# Fitting a Nanobody to an EthD Domain Surface

## Where the starting design sits

The target is an EthD domain-containing protein from Sphingobium; the chain shown may be only one domain of it. The binder is a nanobody of 126 residues. Structures and binding effects alike are computed, taken from how a structure prediction model rates the interface, and nothing here is measured. Both chains are numbered sequentially, not by an antibody scheme.

Target sequence: MALNGAKPGEEAEFERWYDEVHIPEILSVPGFVSARRFRIVNTNVQGGGGWSNMSLYEIETDDLPGALGALQGALGPLTPAMDASASANLIGSEIRIFTA

Starting nanobody: QVQLQESGGGLVQAGGSLRLSCAASGGDVRSFAMAWFRQAPGKAREFAAGIFPYSDKTDYEDSVKGRFTISRDNAKNTMYLQMNSLKPEDTAVYYCAAHNNIFVYDLDPEGLYDYWGKGTQVTVSS

Folding the sequences together gives this model.
């Protein structure tokens, strides 16, 4: 999961770059099998966190460090539209799936 | 808290070699983007060398490429800068820096890094 956002006034270009450039780079990496993009509509993080966007990736791998290393090899330049002063990520191992 | 401590600086004659070390605590160097920056007297601090998280991928400032090698030892939780063929213009305070993120696009922006060492002096005499 990745948390980030655009510089003020750059939201449209940030979202375009993310969808058209960044996601294809990430999904080209073996083990990265899906991506979902979200605009953040609410948070209870103290101070608000400073993020406007969230991305959720599904990784299927027997070698997580190797997959993360391969990700670094696939990533291109950062868009000037991204607010580089704030980002966060979390990596979790799936425990259980529930469906309705 | 992540803390970084440099060592290995000193005085060396031109053409000589030094190895700088950056020992980390409170975090895993494998997972960090890590870099060496340097600041010559009266100049802005500038990127010298960097290494991507989880990877052997590296980047170097043109003036040090082929002479400097950045590496890390995950078992010792330490990053290194091997500096060979040193020149008087390599004289600077060298800082190690780290950023904990799995999405790292570019190693050279100074603003990328959240954690900094205090610096170690390298002096290259002619």
């Amino acid at each position: 999961m990745a948390l980030n956002g655009a510089k003020p006034g750059e939201e449209a270009e940030f979202e375009r770059w993310y969808d058209e450039v960044h996601i294809p780079e990430i999904l080209s990496v073996p083990g990265f099998v899906s991506a979902r993009r979200f605009r953040i509509v609410n948070t209870n993080v103290q101070g608000g966190g400073g993020w406007s966007n969230m991305s959720l990736y599904e990784i299927e791998t027997d070698d997580l460090p190797g997959a993360l290393g391969a990700l670094q090899g696939a990533l291109g330049p950062l868009t000037p539209a991204m607010d580089a002063s704030a980002s966060a990520n979390l990596i979790g191992s799936e425990i259980r799936i529930f469906t309705a | 808290q992540v803390q970084l401590q440099e060592s290995g600086g000193g005085l060396v004659q031109a053409g000589g070699s030094l190895r700088l070390s950056c020992a980390a605590s409170g975090g895993d160097v494998r997972s960090f983007a890590m870099a060496w920056f340097r600041q010559a007297p009266g100049k802005a601090r500038e990127f010298a060398a960097g290494i991507f998280p989880y990877s052997d991928k590296t980047d170097y400032e043109d003036s040090v490429k082929g002479r400097f090698t950045i590496s890390r030892d995950n078992a010792k939780n330490t990053m290194y800068l091997q500096m060979n063929s040193l020149k008087p213009e390599d004289t600077a305070v060298y800082y190690c820096a780290a950023h904990n993120n799995i999405f790292v696009y570019d190693l050279d922006p100074e603003g990328l890094y959240d954690y900094w060492g205090k610096g170690t002096q390298v002096t290259v005499s002619s």

Three binder loops meet the target. In CDR1, Arg30 rests on the target's Pro65. In CDR2, Tyr54 covers Pro65 and Leu68, while Phe52, Pro53 and Ser55 gather around Gln72, whose backbone accepts a hydrogen bond from the Lys57 side chain. In CDR3, Asn101 hydrogen-bonds to Ser87 and Asn89, Ile102 lies against Leu68, Asn89 and Ile91, Phe103 fills a pocket of Ala2, Ile26, Tyr57 and Leu71, and Tyr105 meets His22 and Leu78.

Each trial mutates the parent, the best design so far. Its mutations are carried forward only if predicted affinity increases.

## The CDR3 tip and the Pro65 edge

Trial 1. In CDR3, what do I102V and Y105E do together?

Result: the pair is expected to hurt. In the parent, Ile102 packs against the target's Leu68, Asn89 and Ile91, and its backbone hydrogen-bonds to Gln72; Tyr105 bonds to His22 and touches Leu78. The mutant's pose is too uncertain to read new contacts. A charged Glu105 may suit the neighborhood of Leu78 poorly.

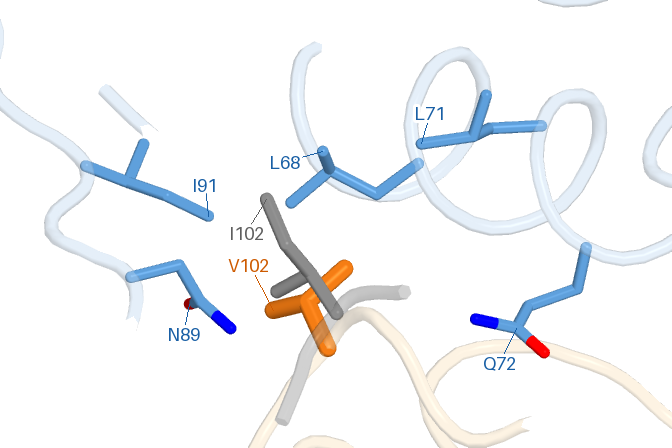
I102V in CDR3, with the old side chain gray, the new one orange and the target's Leu68, Leu71, Gln72, Asn89 and Ile91 blue. Throughout, dashed lines are the polar contacts of just the one model drawn; the text goes by what most predictions agree on, which may be fewer bonds.

Trial 2. Can aromatic rings serve at both positions if R30Y in CDR1 joins Y54F in CDR2?

Result: predicted affinity decreases. Arg30 and Tyr54 share the target's Pro65, and Tyr54 also reaches Leu68. What replaces those contacts cannot be read with confidence, and the old ones do not explain the loss, since both new side chains could in principle pack on a proline.

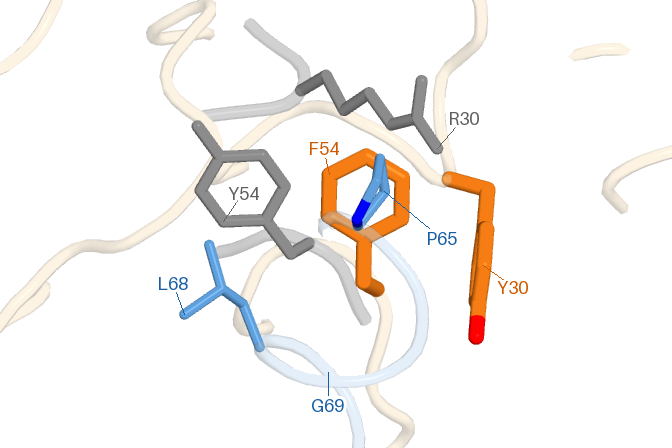
Y54F and R30Y beside the target's Pro65, Leu68 and Gly69.

Trial 3. How does CDR3 respond to N101H, F103H and V104Q?

Result: worse than the parent, by prediction. Asn101 loses a side chain that hydrogen-bonds to the target's Ser87 and Asn89, and Phe103 one that sits among Ala2, Ile26, Tyr57 and Leu71. Val104 only grazes Gln72 and Leu75. The new arrangement is unresolved, but histidine is more polar than phenylalanine and probably fits that greasy pocket less well.

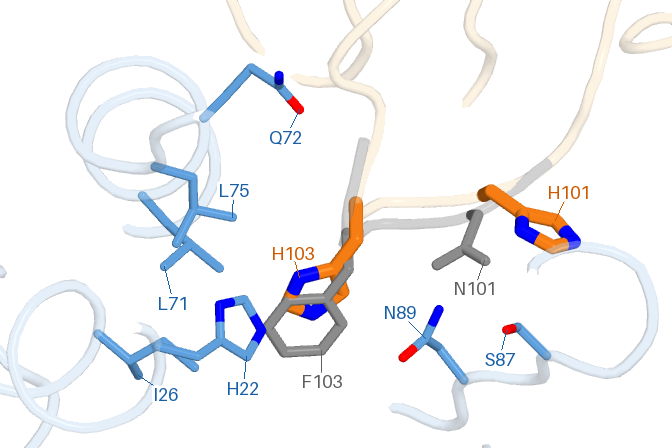
F103H and N101H near the target's His22, Ile26, Leu71, Gln72, Leu75, Ser87 and Asn89.

Trial 4. What if S55L adds bulk in CDR2 while CDR3 takes F103S and V104M?

Result: this trio is expected to hurt. Ser55 touches the target's Gly69 and Gln72, and Val104 makes only slight contact. Phe103 has the most to lose: serine is small and polar, so it likely leaves the pocket around Leu71 underfilled. No trustworthy contacts emerge for the mutant.

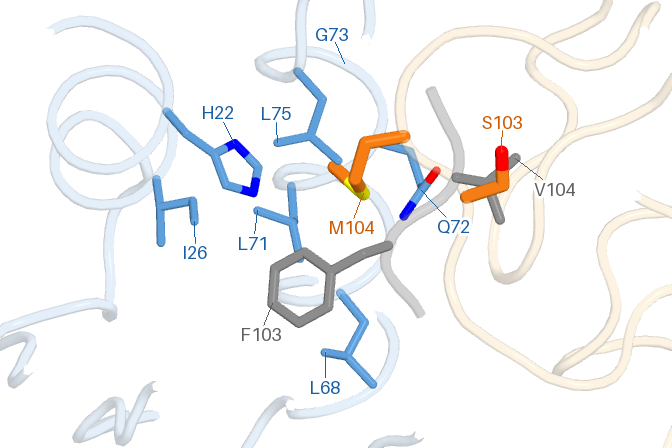
F103S and V104M, laid onto the parent's pose, near the target's His22, Ile26, Leu68, Leu71, Gln72, Gly73 and Leu75.

Trial 5. R30Y and Y54F return, now with Y105R in CDR3. Where does predicted affinity go?

Result: it decreases relative to the parent. The mutations disturb the contacts of Arg30 and Tyr54 with the target's Pro65, and those of Tyr105 with His22 and Leu78. Arginine swaps an aromatic ring for a positive charge, which may be unwelcome beside Leu78, though the model gives no dependable view of it and the three effects cannot be separated.

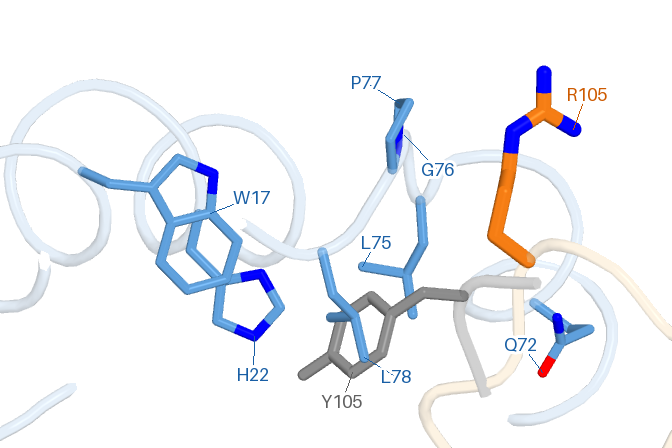
Y105R near the target's Trp17, His22, Gln72, Leu75, Gly76, Pro77 and Leu78.

## From Pro53 across to CDR3

Trial 6. Does the interface tolerate P53G in CDR2 with F103L in CDR3?

Result: the model expects the pair to hurt. Pro53 packs on the target's Gln72, and glycine has no side chain to do so. Phe103 occupies the Ala2, Ile26, Tyr57 and Leu71 pocket; leucine stays hydrophobic but is smaller and lacks the ring, which may matter there. The mutant's own contacts remain unclear.

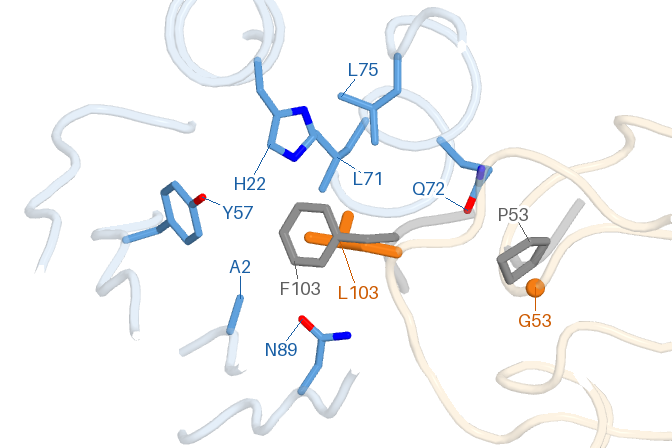
F103L and P53G near the target's Ala2, His22, Tyr57, Leu71, Gln72, Leu75 and Asn89.

Trial 7. What becomes of CDR3 with V104P and Y105W?

Result: predicted affinity decreases. Val104 has little contact to lose, while Tyr105 bonds to the target's His22 and packs against it and Leu78. Tryptophan keeps an aromatic ring, so lost aromaticity is not the answer at 105; its greater size may be, but Pro104 could equally be responsible, and no reliable pose decides between them.

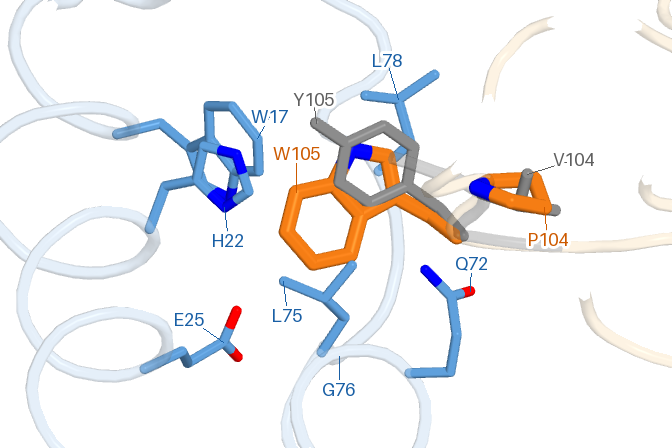
Y105W and V104P, laid onto the parent's pose, near the target's Trp17, His22, Glu25, Gln72, Leu75, Gly76 and Leu78.

Trial 8. How do P53T and K57Y in CDR2 combine with I102N in CDR3?

Result: poorly, according to the prediction, which ranks the trio below the parent. Pro53 and the Lys57 side chain both engage the target's Gln72, the latter through its backbone. Ile102 packs on Leu68, Asn89 and Ile91, where polar asparagine is probably a weaker match for the two aliphatic residues. The replacement contacts are not resolved.

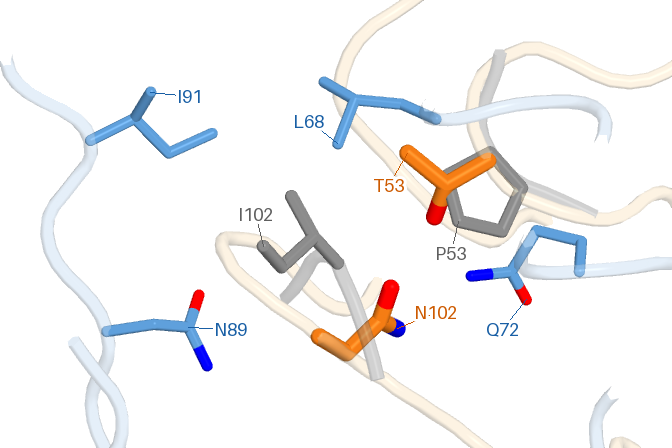
I102N and P53T, laid onto the parent's pose, near the target's Leu68, Gln72, Asn89 and Ile91.

Trial 9. I102V is tried again, now with F52R in CDR2 and Y105H in CDR3. What changes?

Result: predicted affinity increases, and Arg52, Val102 and His105 join the parent. Arg52 merely skims the target's Gln72, and Ser55 no longer packs there. Val102 gives up its packing, but its backbone now hydrogen-bonds to Asn89 as well as Gln72. The His105 side chain bonds to the backbone of Leu75 and rests on Leu75 and Gly76. Nearby, Val104 reaches Leu78, while Asp106 packs on Pro77 and bonds to the backbone of Leu78. These added polar contacts may outweigh the lost packing; no single mutation earns the credit.

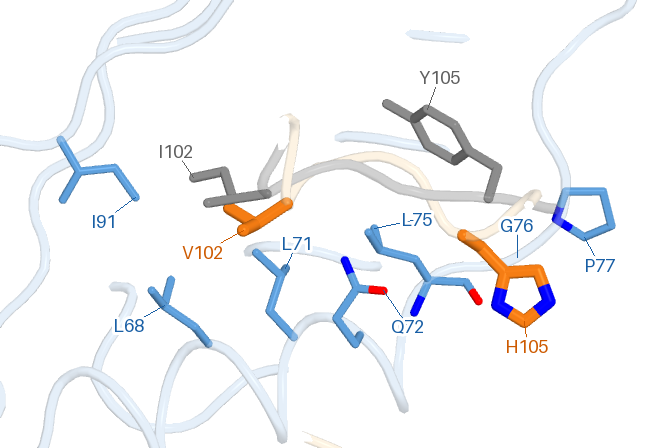
I102V and Y105H near the target's Leu68, Leu71, Gln72, Leu75, Gly76, Pro77 and Ile91.

## Around Gln72 and the Phe103 pocket

Trial 10. What follows from Y54D in CDR2 with F103L and G111T in CDR3?

Result: a large predicted loss. Tyr54 covers the target's Pro65 and Leu68, a nonpolar patch where a negative charge is likely a poor substitute. Phe103 now packs on Phe32, Tyr57, Leu71 and Asn89, and Gly111 sits at the margin by Ala84 and Ser85. The mutant's contacts are uncertain, so the blame stays shared.

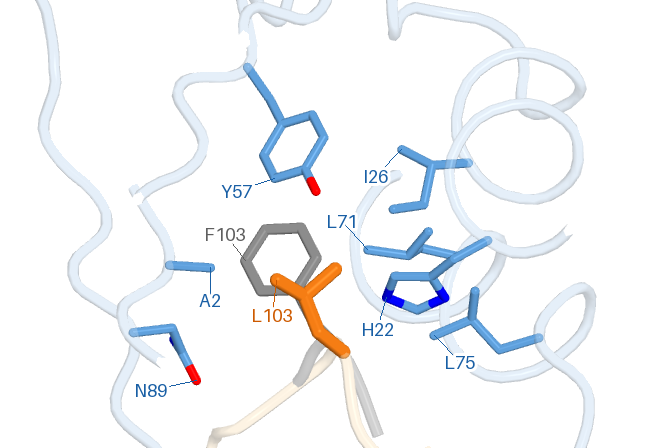
F103L near the target's Ala2, His22, Ile26, Tyr57, Leu71, Leu75 and Asn89.

Trial 11. S55L comes back in CDR2, this time with V104T in CDR3. Is the outcome the same as before?

Result: no, the pair is expected to help, and Leu55 and Thr104 enter the parent. Leu55 packs on the target's Gln72, where Ser55 just brushed Gly69; its larger side chain may explain the added reach. Thr104 keeps its backbone hydrogen bond to Gln72 but leaves Leu78. Arg30 regains Pro65, Arg52 bonds to Gln72 and Asn101 to Asn89. In exchange, Val102 loses its backbone bond to Asn89, and His105 its contacts with Leu75.

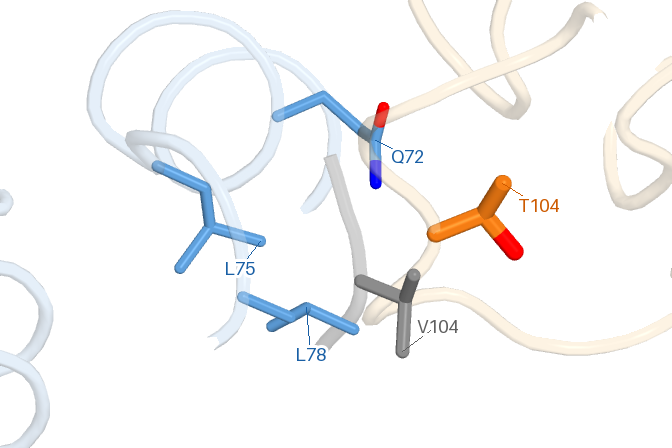
V104T near the target's Gln72, Leu75 and Leu78.

Trial 12. What do N101D and T104G do to CDR3?

Result: predicted affinity decreases sharply. Asp101 still hydrogen-bonds to the target's Asn89, so that contact does not account for the drop. Gly104 loses the backbone bond to Gln72 and only skirts the stretch from there to Leu78. Arg52 also drops its bond to Gln72, and Val102 leaves Leu68 and Leu71, while His105 gains Leu78. The weakened grip around Gln72 fits the loss, without showing which mutation causes it.

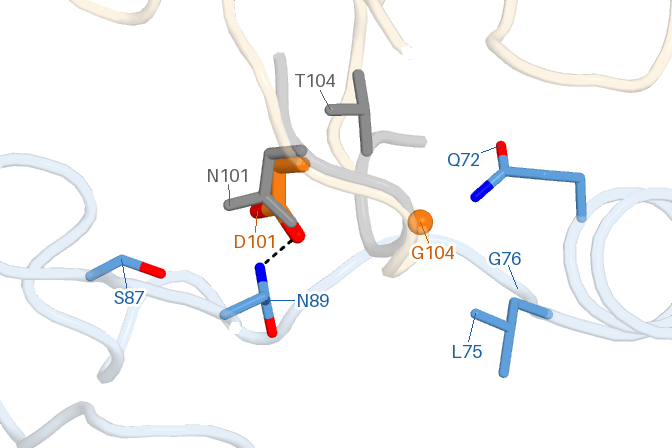
N101D and T104G near the target's Gln72, Leu75, Gly76, Ser87 and Asn89.

Trial 13. What if L55S restores the original CDR2 residue while F103Y alters CDR3?

Result: much worse, by prediction. Leu55 packs on the target's Gln72, and serine offers less to pack with. Phe103 lies against Tyr57, Leu71 and Asn89; tyrosine keeps the ring but adds a polar hydroxyl, possibly unwelcome near Leu71. The pose is too doubtful to apportion the damage.

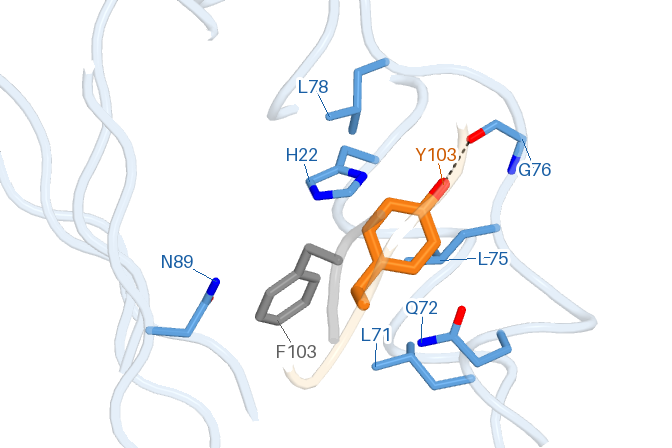
F103Y near the target's His22, Leu71, Gln72, Leu75, Gly76, Leu78 and Asn89.

## The CDR2 side and its neighbors

Trial 14. How does the parent take R30Y in CDR1 plus R52S and P53V in CDR2?

Result: the trio is expected to hurt. Tyr30 no longer holds the target's Pro65, Ser52 loses both the hydrogen bond and the packing on Gln72, and Val53 hardly meets that residue. Serine is probably too short to replace arginine. CDR3 shifts too: Val102 gains Ile91 but loses Leu71, Thr104 gains Leu78, His105 trades Pro77 for a bond to the backbone of Leu75, and Asn101 loses Asn89.

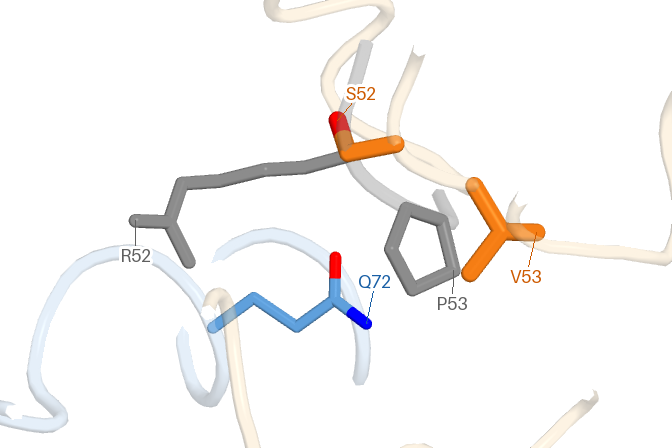
R52S and P53V beside the target's Gln72.

Trial 15. Where does CDR2 settle with P53R and Y54F?

Result: in a less favorable place, with predicted affinity decreasing. Arg53 leaves the target's Gln72 for a glancing touch on Leu68. Phe54 keeps Leu68 and adds Gly69 and Gln72, but gives up Pro65. Arg30 also leaves Pro65, and Arg52's hydrogen bond and Leu55's packing on Gln72 vanish. Val102 gains Ile91 and a backbone bond to Asn89, and Thr104 gains Leu78, yet these seem not to compensate.

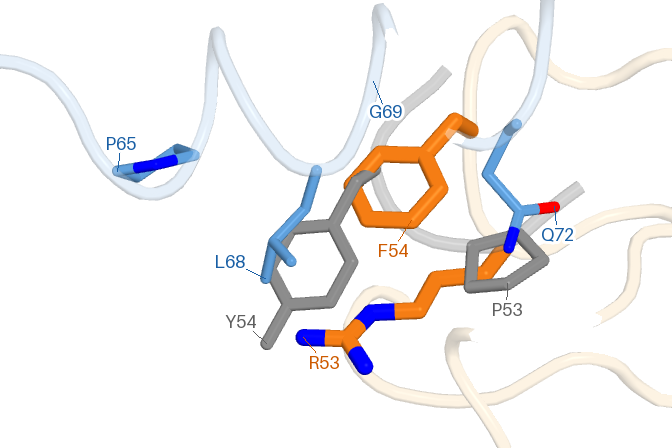
Y54F and P53R near the target's Pro65, Leu68, Gly69 and Gln72.

Trial 16. What is the effect of R52L and P53H in CDR2 with V102L in CDR3?

Result: a large predicted decrease. Arg52 hydrogen-bonds to the target's Gln72, which leucine's nonpolar side chain cannot do. Pro53 packs on the same residue, and Val102 touches Leu68 and Leu71 while its backbone bonds to Gln72. No firm contacts can be assigned to the mutant.

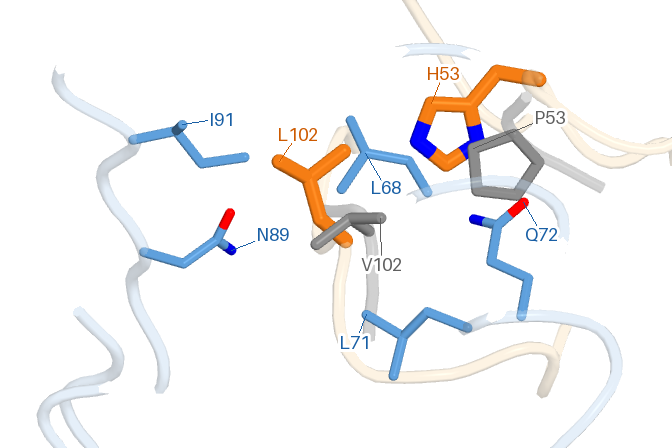
V102L and P53H near the target's Leu68, Leu71, Gln72, Asn89 and Ile91.

Trial 17. What do H105T and D108E bring to CDR3?

Result: the two are expected to help, and the parent takes up both. His105 rests on the target's Gly76 and Pro77, whereas Thr105 packs on Leu75, perhaps because a smaller side chain lets the loop settle differently. Phe103 gains Leu75, and Val102 exchanges Leu71 for Ile91. Neither Asp108 nor Glu108 holds a lasting contact, so the contacts do not show what D108E contributes.

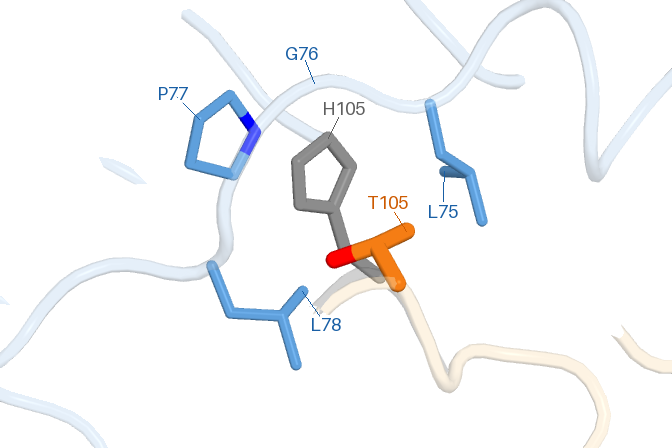
H105T near the target's Leu75, Gly76, Pro77 and Leu78.

The best design is therefore the one from trial 17, carrying F52R, S55L, I102V, V104T, Y105T and D108E relative to the start. Its predicted affinity is far better than the starting design's, though the modelled interface is only moderately confident.

Final nanobody: QVQLQESGGGLVQAGGSLRLSCAASGGDVRSFAMAWFRQAPGKAREFAAGIRPYLDKTDYEDSVKGRFTISRDNAKNTMYLQMNSLKPEDTAVYYCAAHNNVFTTDLEPEGLYDYWGKGTQVTVSS

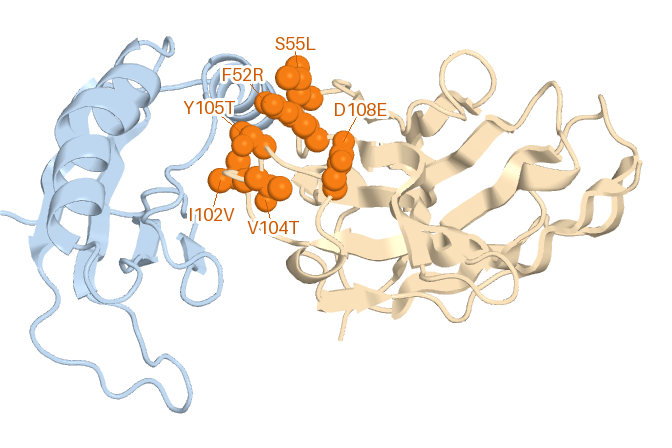
The whole final complex, target pale blue and binder pale orange, with side chains that differ from the start as orange spheres.

## What this target wants from a binder

The predictions favor a grip centered on the target's Gln72. Arg52 supplies a long side chain that can hydrogen-bond there, and serine or leucine in its place appears only in losing sets. Pro53 and Leu55 pack alongside, and the backbones of Val102 and Thr104 add hydrogen bonds. All five replacements tried for Pro53 lose, always in company.

Phe103 calls for a hydrophobic aromatic side chain: histidine, serine, leucine and tyrosine all appear in losing sets, though never alone. At the Pro65 and Leu68 edge, the predictions favor keeping Arg30 and Tyr54, and avoiding a negative charge at 54.

Position 102 favors a compact aliphatic residue such as valine, with asparagine and leucine both in losing sets. Asn101 is best kept, since aspartate holds the same bond to Asn89 yet falls in a losing pair. Position 105 does best with histidine and then threonine, both in winning sets; the charged or bulkier options tried there are better avoided.

Most of these lessons come from mutations made together, so they are leanings, not proofs. I102V and S55L each appear in both losing and winning sets, a reminder that partners matter.